# Nanobody substitutions against a Hyphomicrobiales tail assembly chaperone

The target is a tail assembly chaperone from Hyphomicrobiales, possibly one domain of it: MEQIPDEPEPLPGAELYLSAFHDLSGDRQYGAMGGAGPIPWLALDRWAGRAGLDGDDFDRLVRMVRAVDAEWLADQAERAEAERQRQKRD

The starting nanobody, numbered sequentially along the chain, is: QVQLQESGGGLVQAGGSLRLSCAGSGRTRFILYMAWFRQAPGKEREFVSSILTGIDFPVYRDSVKGRFTIARDNAANAVYLQMNSLKPEDTAVYYCAALKVINSKYYWGQGTQVTVSS

Structure prediction before any mutation:
Amino acid sequence: MEQIPDEPEPLPGAELYLSAFHDLSGDRQYGAMGGAGPIPWLALDRWAGRAGLDGDDFDRLVRMVRAVDAEWLADQAERAEAERQRQKRD
Amino acid sequence: QVQLQESGGGLVQAGGSLRLSCAGSGRTRFILYMAWFRQAPGKEREFVSSILTGIDFPVYRDSVKGRFTIARDNAANAVYLQMNSLKPEDTAVYYCAALKVINSKYYWGQGTQVTVSS
């Protein structure tokens, strides 16, 4: 079976959203037990402002980042629960 | 690992219609875009259409605007491409792609052949 190349030409506009999520993930707050919190609104707002986004472009960024962040948080919570179950005695 | 499977390709006369489907399975989280690309013999793969996950924001290459419509089924991790008013120059292998935000990697289907005869 012929392999499709792993690194195709970028989708139009994808770099903006990739950059936003990766940059903003560094601004999460973490609880004392290491549980991750959501990307803070103020971080998202400042990031978008520096990127020159307003109006519909801003709304799209916020909705996309929040959707992906919700998936990230759900994934982290599932991993944490699985770890707690694994640490329980028989 | 997300796995993508295209369907709906085939042979159709010019002016006709086809609807392509792409179903995602496996690890389907963190998909930023689902998109269609196509590649005709002897040509480079080219973007056709995309749609953002969680937002109804379709994007089209200029040559297919008004003829093709992309839609996403939010419940099914699936994307569809309705192709109307097909022309011989639309003949290509159509690939479904998903871009994951977490690792910035593309995942591709096997492709489905679309042949438009005059």

All structures and binding effects here are model predictions, and experiments might show otherwise.

## p.Ser50Met

Introducing p.Ser50Met may leave binding about as strong as in the parent, the best design so far, here the starting nanobody. In CDR2, Ser50 only grazes the target's Leu11, whereas methionine packs against it. Binder Ala35 and Phe37 lose that same leucine, so the gain may simply be offset. Serine stays.

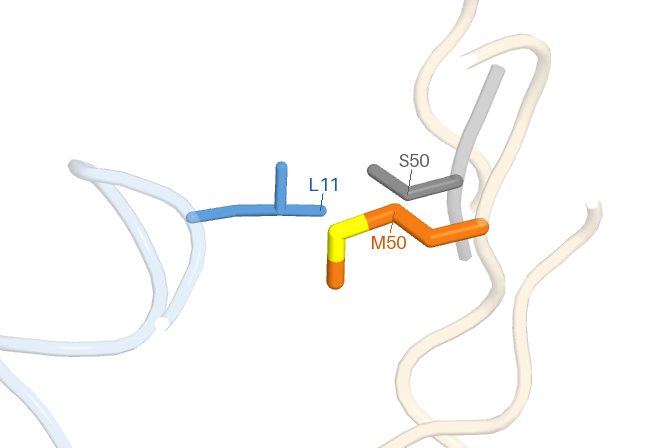
p.Ser50Met beside target Leu11, with the old side chain gray, the new one orange and target residues blue. These views use one predicted model apiece and draw its polar contacts as dashes; the discussion ignores those that don't recur across predictions.

## p.Tyr33Ser and p.Leu52Arg

Against the parent, this mutant loses on predicted affinity. Tyr33 in CDR1 rests on target Leu11 and Ala14 and hydrogen-bonds to the Pro12 backbone, while Leu52 in CDR2 covers target Tyr17 and Met64. The mutant cannot be placed reliably. A charge on that hydrophobic patch could be costly, but the two effects are inseparable.

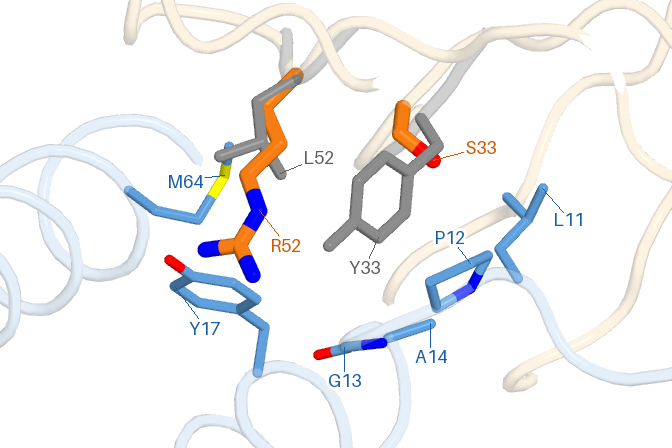
p.Tyr33Ser and p.Leu52Arg laid onto the parent's pose, near target Leu11, Ala14, Tyr17 and Met64.

## p.Ile102Leu and p.Tyr106Leu

This CDR3 pair is predicted to outperform the parent. Ile102 only brushes target Phe21, His22 and Trp72, whereas leucine packs against both Phe21 and Trp72. Leu106 keeps the tyrosine's packing on target Leu11 but gives up its backbone hydrogen bond there and the Pro8 contact. A better hydrophobic fit is plausible, though neither substitution can claim the credit. Both are carried forward.

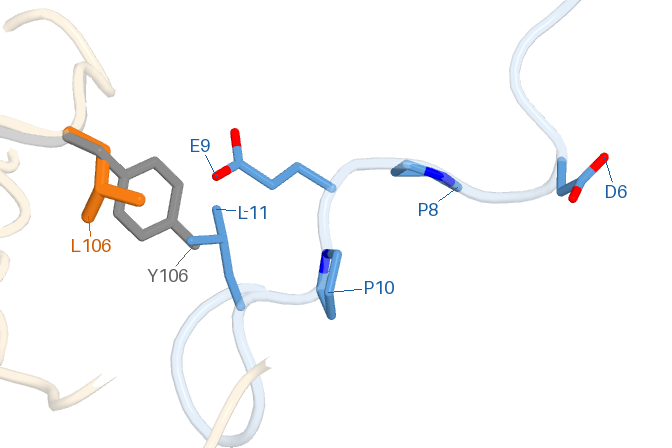
p.Tyr106Leu beside the target stretch from Pro8 to Leu11.

## p.Phe57Tyr and p.Leu106Asn

Together these are a probable impairment to modelled binding. In the parent, Phe57 of CDR2 lies against target Arg60, and Leu106 against target Leu11. The mutant's binding geometry is uncertain. Both substitutions add polarity, and asparagine seems a poor partner for a leucine.

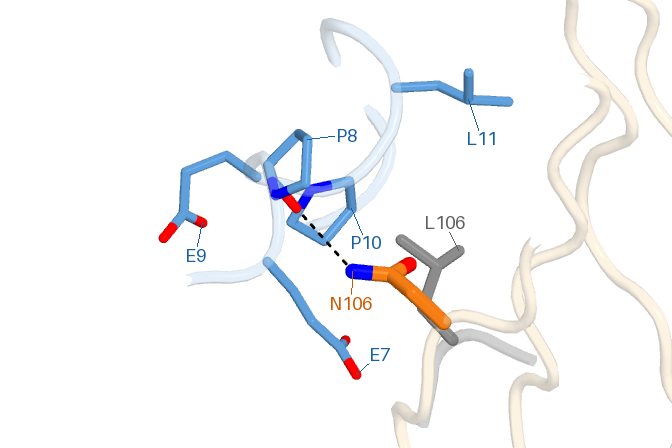
p.Leu106Asn near target Pro8, Pro10 and Leu11.

## p.Phe30Gly and p.Ser50Asp

If these two are introduced, the predicted verdict is weaker binding. Phe30 in CDR1 packs on the target's helical Glu71, Trp72 and Asp75, and this parent's Ser50 hydrogen-bonds to the target's Pro12 backbone. No dependable pose emerges. Glycine removes a whole ring and aspartate brings charge to a largely nonpolar loop; either could be responsible.

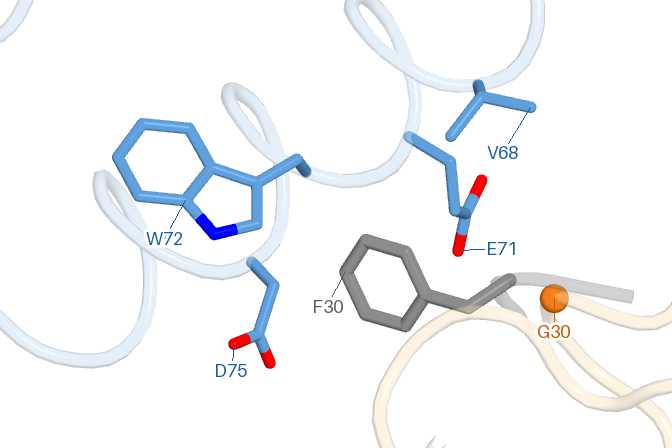
p.Phe30Gly opposite target Val68, Glu71, Trp72 and Asp75.

## p.Tyr33Val and p.Leu102Tyr

Following these substitutions, the binder is expected to hold the target about as tightly as the parent does. Tyr33 now spans target Leu11, Gly13 and Ala14, of which valine keeps only Leu11. Tyr102 retains the packing on target Phe21 and Trp72 and adds a hydrogen bond to Trp72, while binder Ser104 loses its bond to target His22. Gains and losses may cancel, and the parent stays.

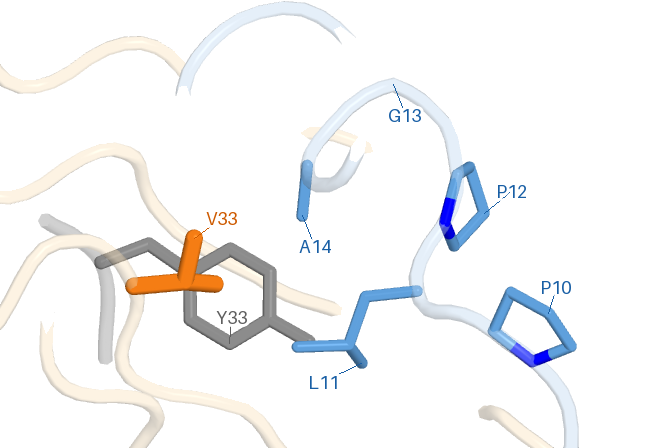
p.Tyr33Val beside the target loop from Pro10 to Ala14.

## p.Tyr33Lys

Alone, p.Tyr33Lys may render the binder far less potent than the parent. The ring that lay on target Leu11, Gly13 and Ala14 gives way to a long, charged chain, and the complex no longer models convincingly. Those residues offer no countercharge, so burying lysine is presumably expensive.

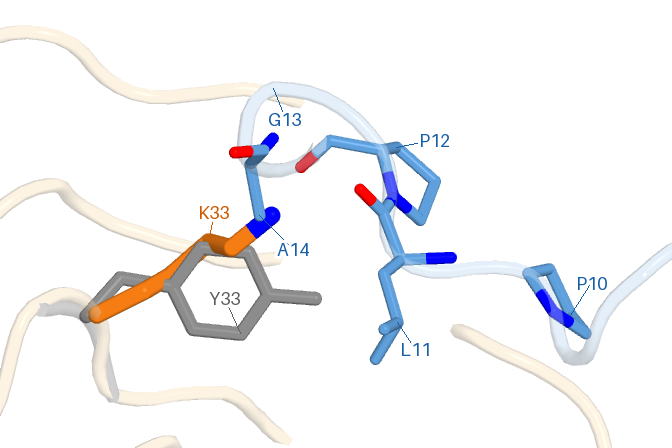
p.Tyr33Lys laid onto the parent's pose, by target Leu11, Gly13 and Ala14.

## p.Leu32Ala and p.Leu99Gln

This mutant loses to the parent on computed affinity. Leu32 in CDR1 reaches target Ala14, Tyr17, Leu18 and Met64, and Leu99 in CDR3 bridges target Leu11 and Leu18. With no trustworthy pose for the mutant, we can only infer that shortening one leucine and making the other polar undermines a hydrophobic core.

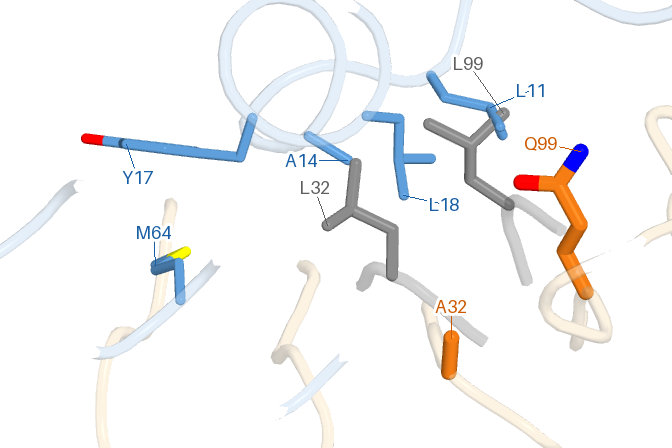
p.Leu32Ala and p.Leu99Gln among target Leu11, Ala14, Tyr17, Leu18 and Met64.

## p.Arg29Lys and p.Tyr33Asn

This CDR1 pair underperforms the parent in the predictions. Arg29 forms salt bridges with target Asp75 and Glu78, whereas lysine merely leans on Glu71. Asn33 still contacts target Leu11 and Ala14 and hydrogen-bonds to the Pro12 backbone. The lost ion pairs are a natural suspect, but the polar asparagine may contribute.

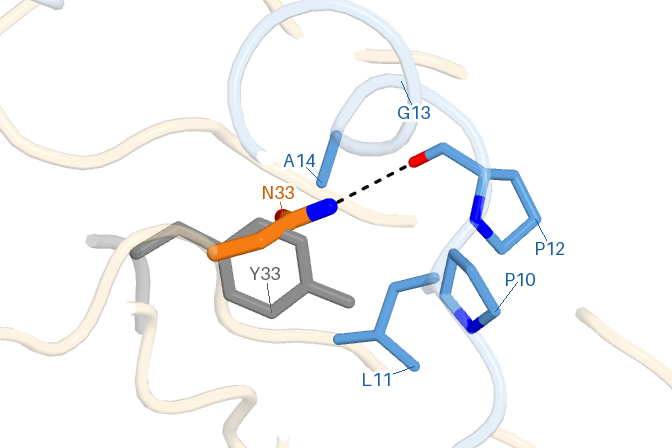
p.Tyr33Asn near target Leu11, Pro12 and Ala14.

## p.Val101Ile

For predicted binding, p.Val101Ile is probably a wash. Either CDR3 residue packs on target Leu18, Phe21 and Val68 and makes a backbone hydrogen bond to His22. The site apparently accepts an extra carbon without rewarding it, and valine is kept.

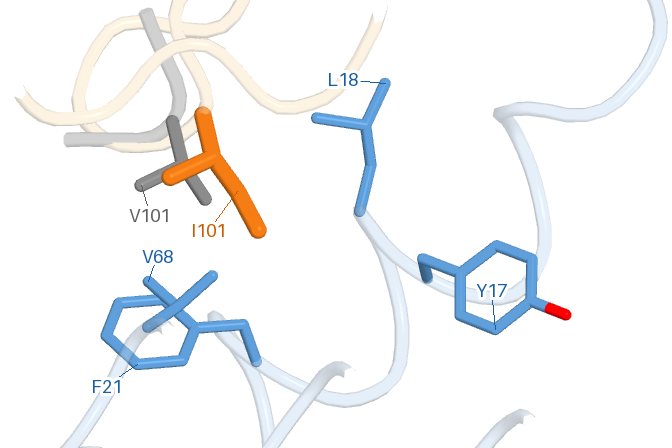
p.Val101Ile against target Leu18, Phe21 and Val68.

## p.Tyr33Ala

If p.Tyr33Ala is introduced, the computed verdict is a large improvement. This is surprising, because alanine hardly reaches target Leu11 and Ala14, where tyrosine packed. Its neighbors adjust: binder Ala35 picks up target Leu11, Leu52 picks up Ala14 and Ser104 picks up Leu18, although some other contacts lapse.

A small nonpolar residue may let the target loop seat better. That fits the tie with valine and the losses with lysine and asparagine; serine is also small, but it is polar and came with p.Leu52Arg. This mutant becomes the parent.

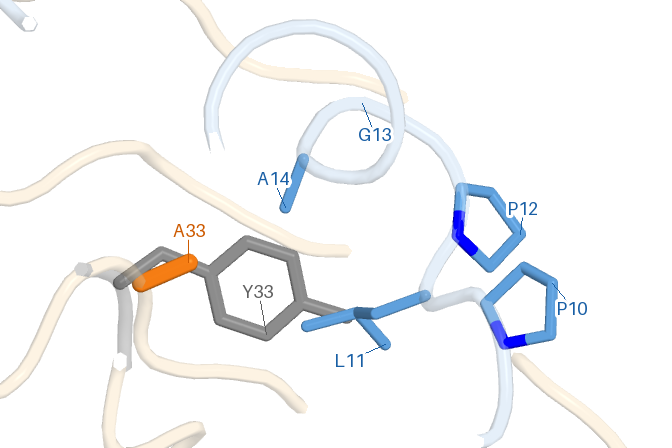
p.Tyr33Ala facing target Leu11, Gly13 and Ala14.

## p.Phe30Tyr and p.Leu102Phe

With this pair, the binder is predicted to bind much less tightly than the parent. Tyr30 keeps the packing on target Glu71, Trp72 and Asp75, trading a backbone hydrogen bond to Glu71 for a bond to Asp75. Phe102 packs on target Phe21 and Trp72, which leucine only skims in this parent. These contacts do not explain the loss.

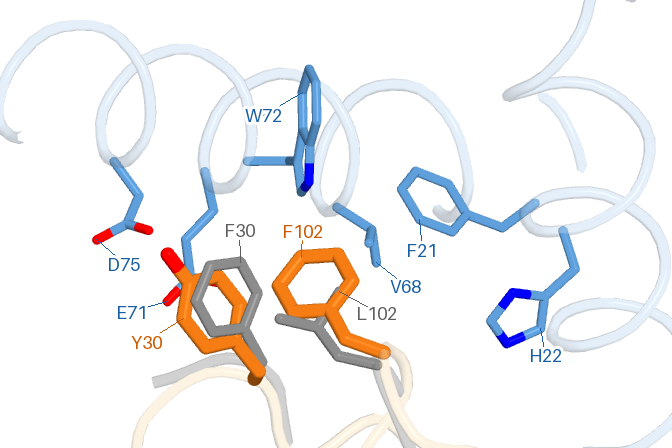
p.Phe30Tyr and p.Leu102Phe near target Phe21, Glu71, Trp72 and Asp75.

## p.Ser104Phe

On its own, p.Ser104Phe may make the binder far less potent. Ser104 in CDR3 touches target Pro8 and Leu18 and hydrogen-bonds to His22. Phenylalanine packs on Leu18 and His22 but loses the bond and the proline contact, suggesting that this spot suits a small polar group better than a ring.

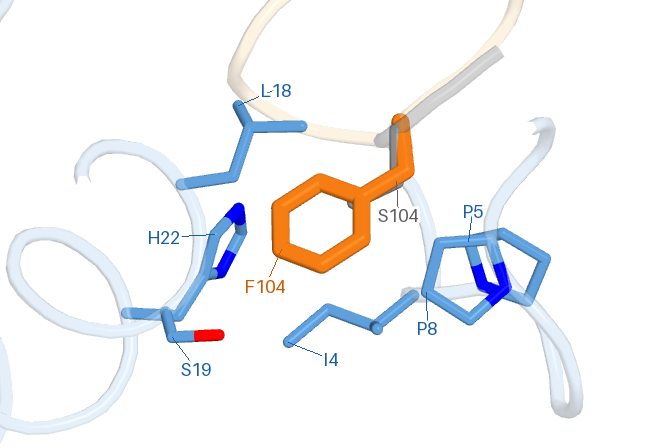
p.Ser104Phe among target Pro8, Leu18 and His22.

## p.Phe57Tyr

Against the parent, p.Phe57Tyr ties on predicted affinity. Both rings lie against target Arg60, and the hydroxyl finds no new partner. This points to p.Leu106Asn as the likelier cause of the earlier paired loss, though that parent was different. Phenylalanine remains.

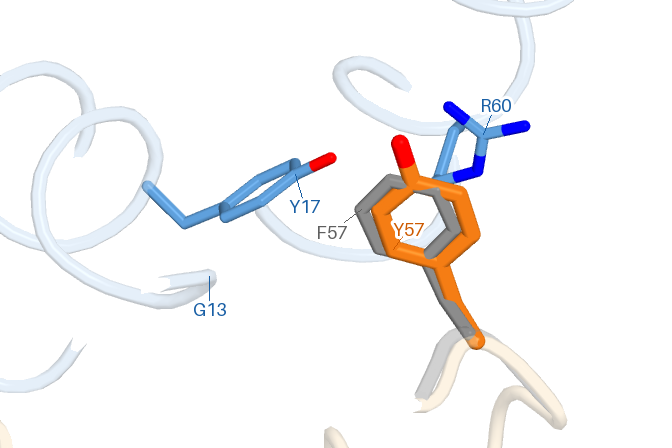
p.Phe57Tyr beside target Arg60.

## p.Phe30Arg and p.Ala33Trp

This mutant is predicted to fall far short of the parent. Arg30 makes salt bridges with target Glu71 and Glu78 but abandons the phenylalanine's packing on Trp72 and Asp75. Trp33 packs on target Leu11 and Ala14 and bonds to the Pro12 backbone. The pose shifts, and binder Arg29, Leu32 and Ala35 lose target Asp75, Tyr17 and Leu11, respectively. Renewed bulk at position 33 may displace the binder, though the arginine could matter too.

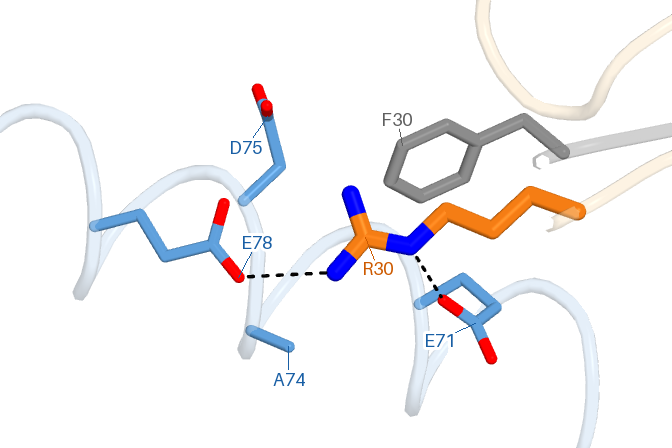
p.Phe30Arg near target Glu71, Asp75 and Glu78, with the parent laid onto the new pose.

## p.Gly54Ala and p.Lys100Gly

These two are a probable improvement in modelled binding. Neither Gly54 in CDR2 nor Lys100 in CDR3 has a stable target contact. Ala54 now packs on target Met64, while Gly100 just brushes Leu18. Binder Arg29 gains a salt bridge to target Glu71 as Phe30 loses its backbone bond there. The added methyl or a more flexible CDR3 could each help, and both substitutions are kept.

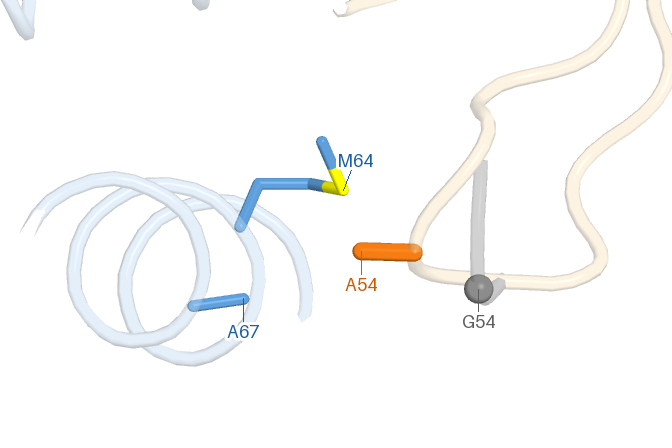
p.Gly54Ala near target Met64 and Ala67.

## The resulting design

The best design carries p.Tyr33Ala, p.Gly54Ala, p.Lys100Gly, p.Ile102Leu and p.Tyr106Leu. It is predicted to bind far better than the starting nanobody, with a confidently modelled interface.

Its sequence is: QVQLQESGGGLVQAGGSLRLSCAGSGRTRFILAMAWFRQAPGKEREFVSSILTAIDFPVYRDSVKGRFTIARDNAANAVYLQMNSLKPEDTAVYYCAALGVLNSKLYWGQGTQVTVSS

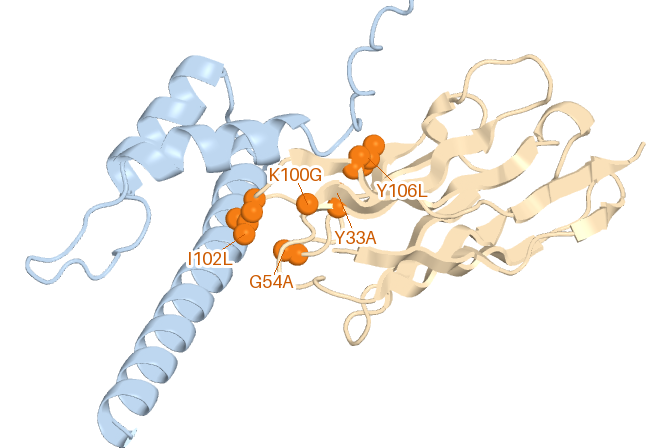
The whole final complex, with the target pale blue, the binder pale orange and side chains that differ from the start as orange spheres.

## What this target wants

The predictions favor a close hydrophobic fit. Binder Leu32, Leu52, Leu99 and Val101 cover the surface formed by target Tyr17, Leu18, Phe21, Met64 and Val68, with Ala54 and Ile55 also on Met64. Binder Ala35, Phe37 and Phe47 gather around target Leu11. Position 57 takes phenylalanine or tyrosine against target Arg60, and position 101 takes valine or isoleucine. Leucines at 102 and 106 are favored as a pair, as are Ala54 and Gly100.

On the acidic helix, the models favor binder Phe30 against target Trp72, with Arg29 pairing with target Glu71, Asp75 and Glu78. Every mutant altering either binder residue fares worse, though always with a second substitution present.

The clearest predicted preferences are alanine at position 33 and serine over phenylalanine at 104. The models argue against lysine or bulk at 33 and, more tentatively, against polar replacements for the interface leucines. Added contacts alone are a poor guide to predicted affinity here.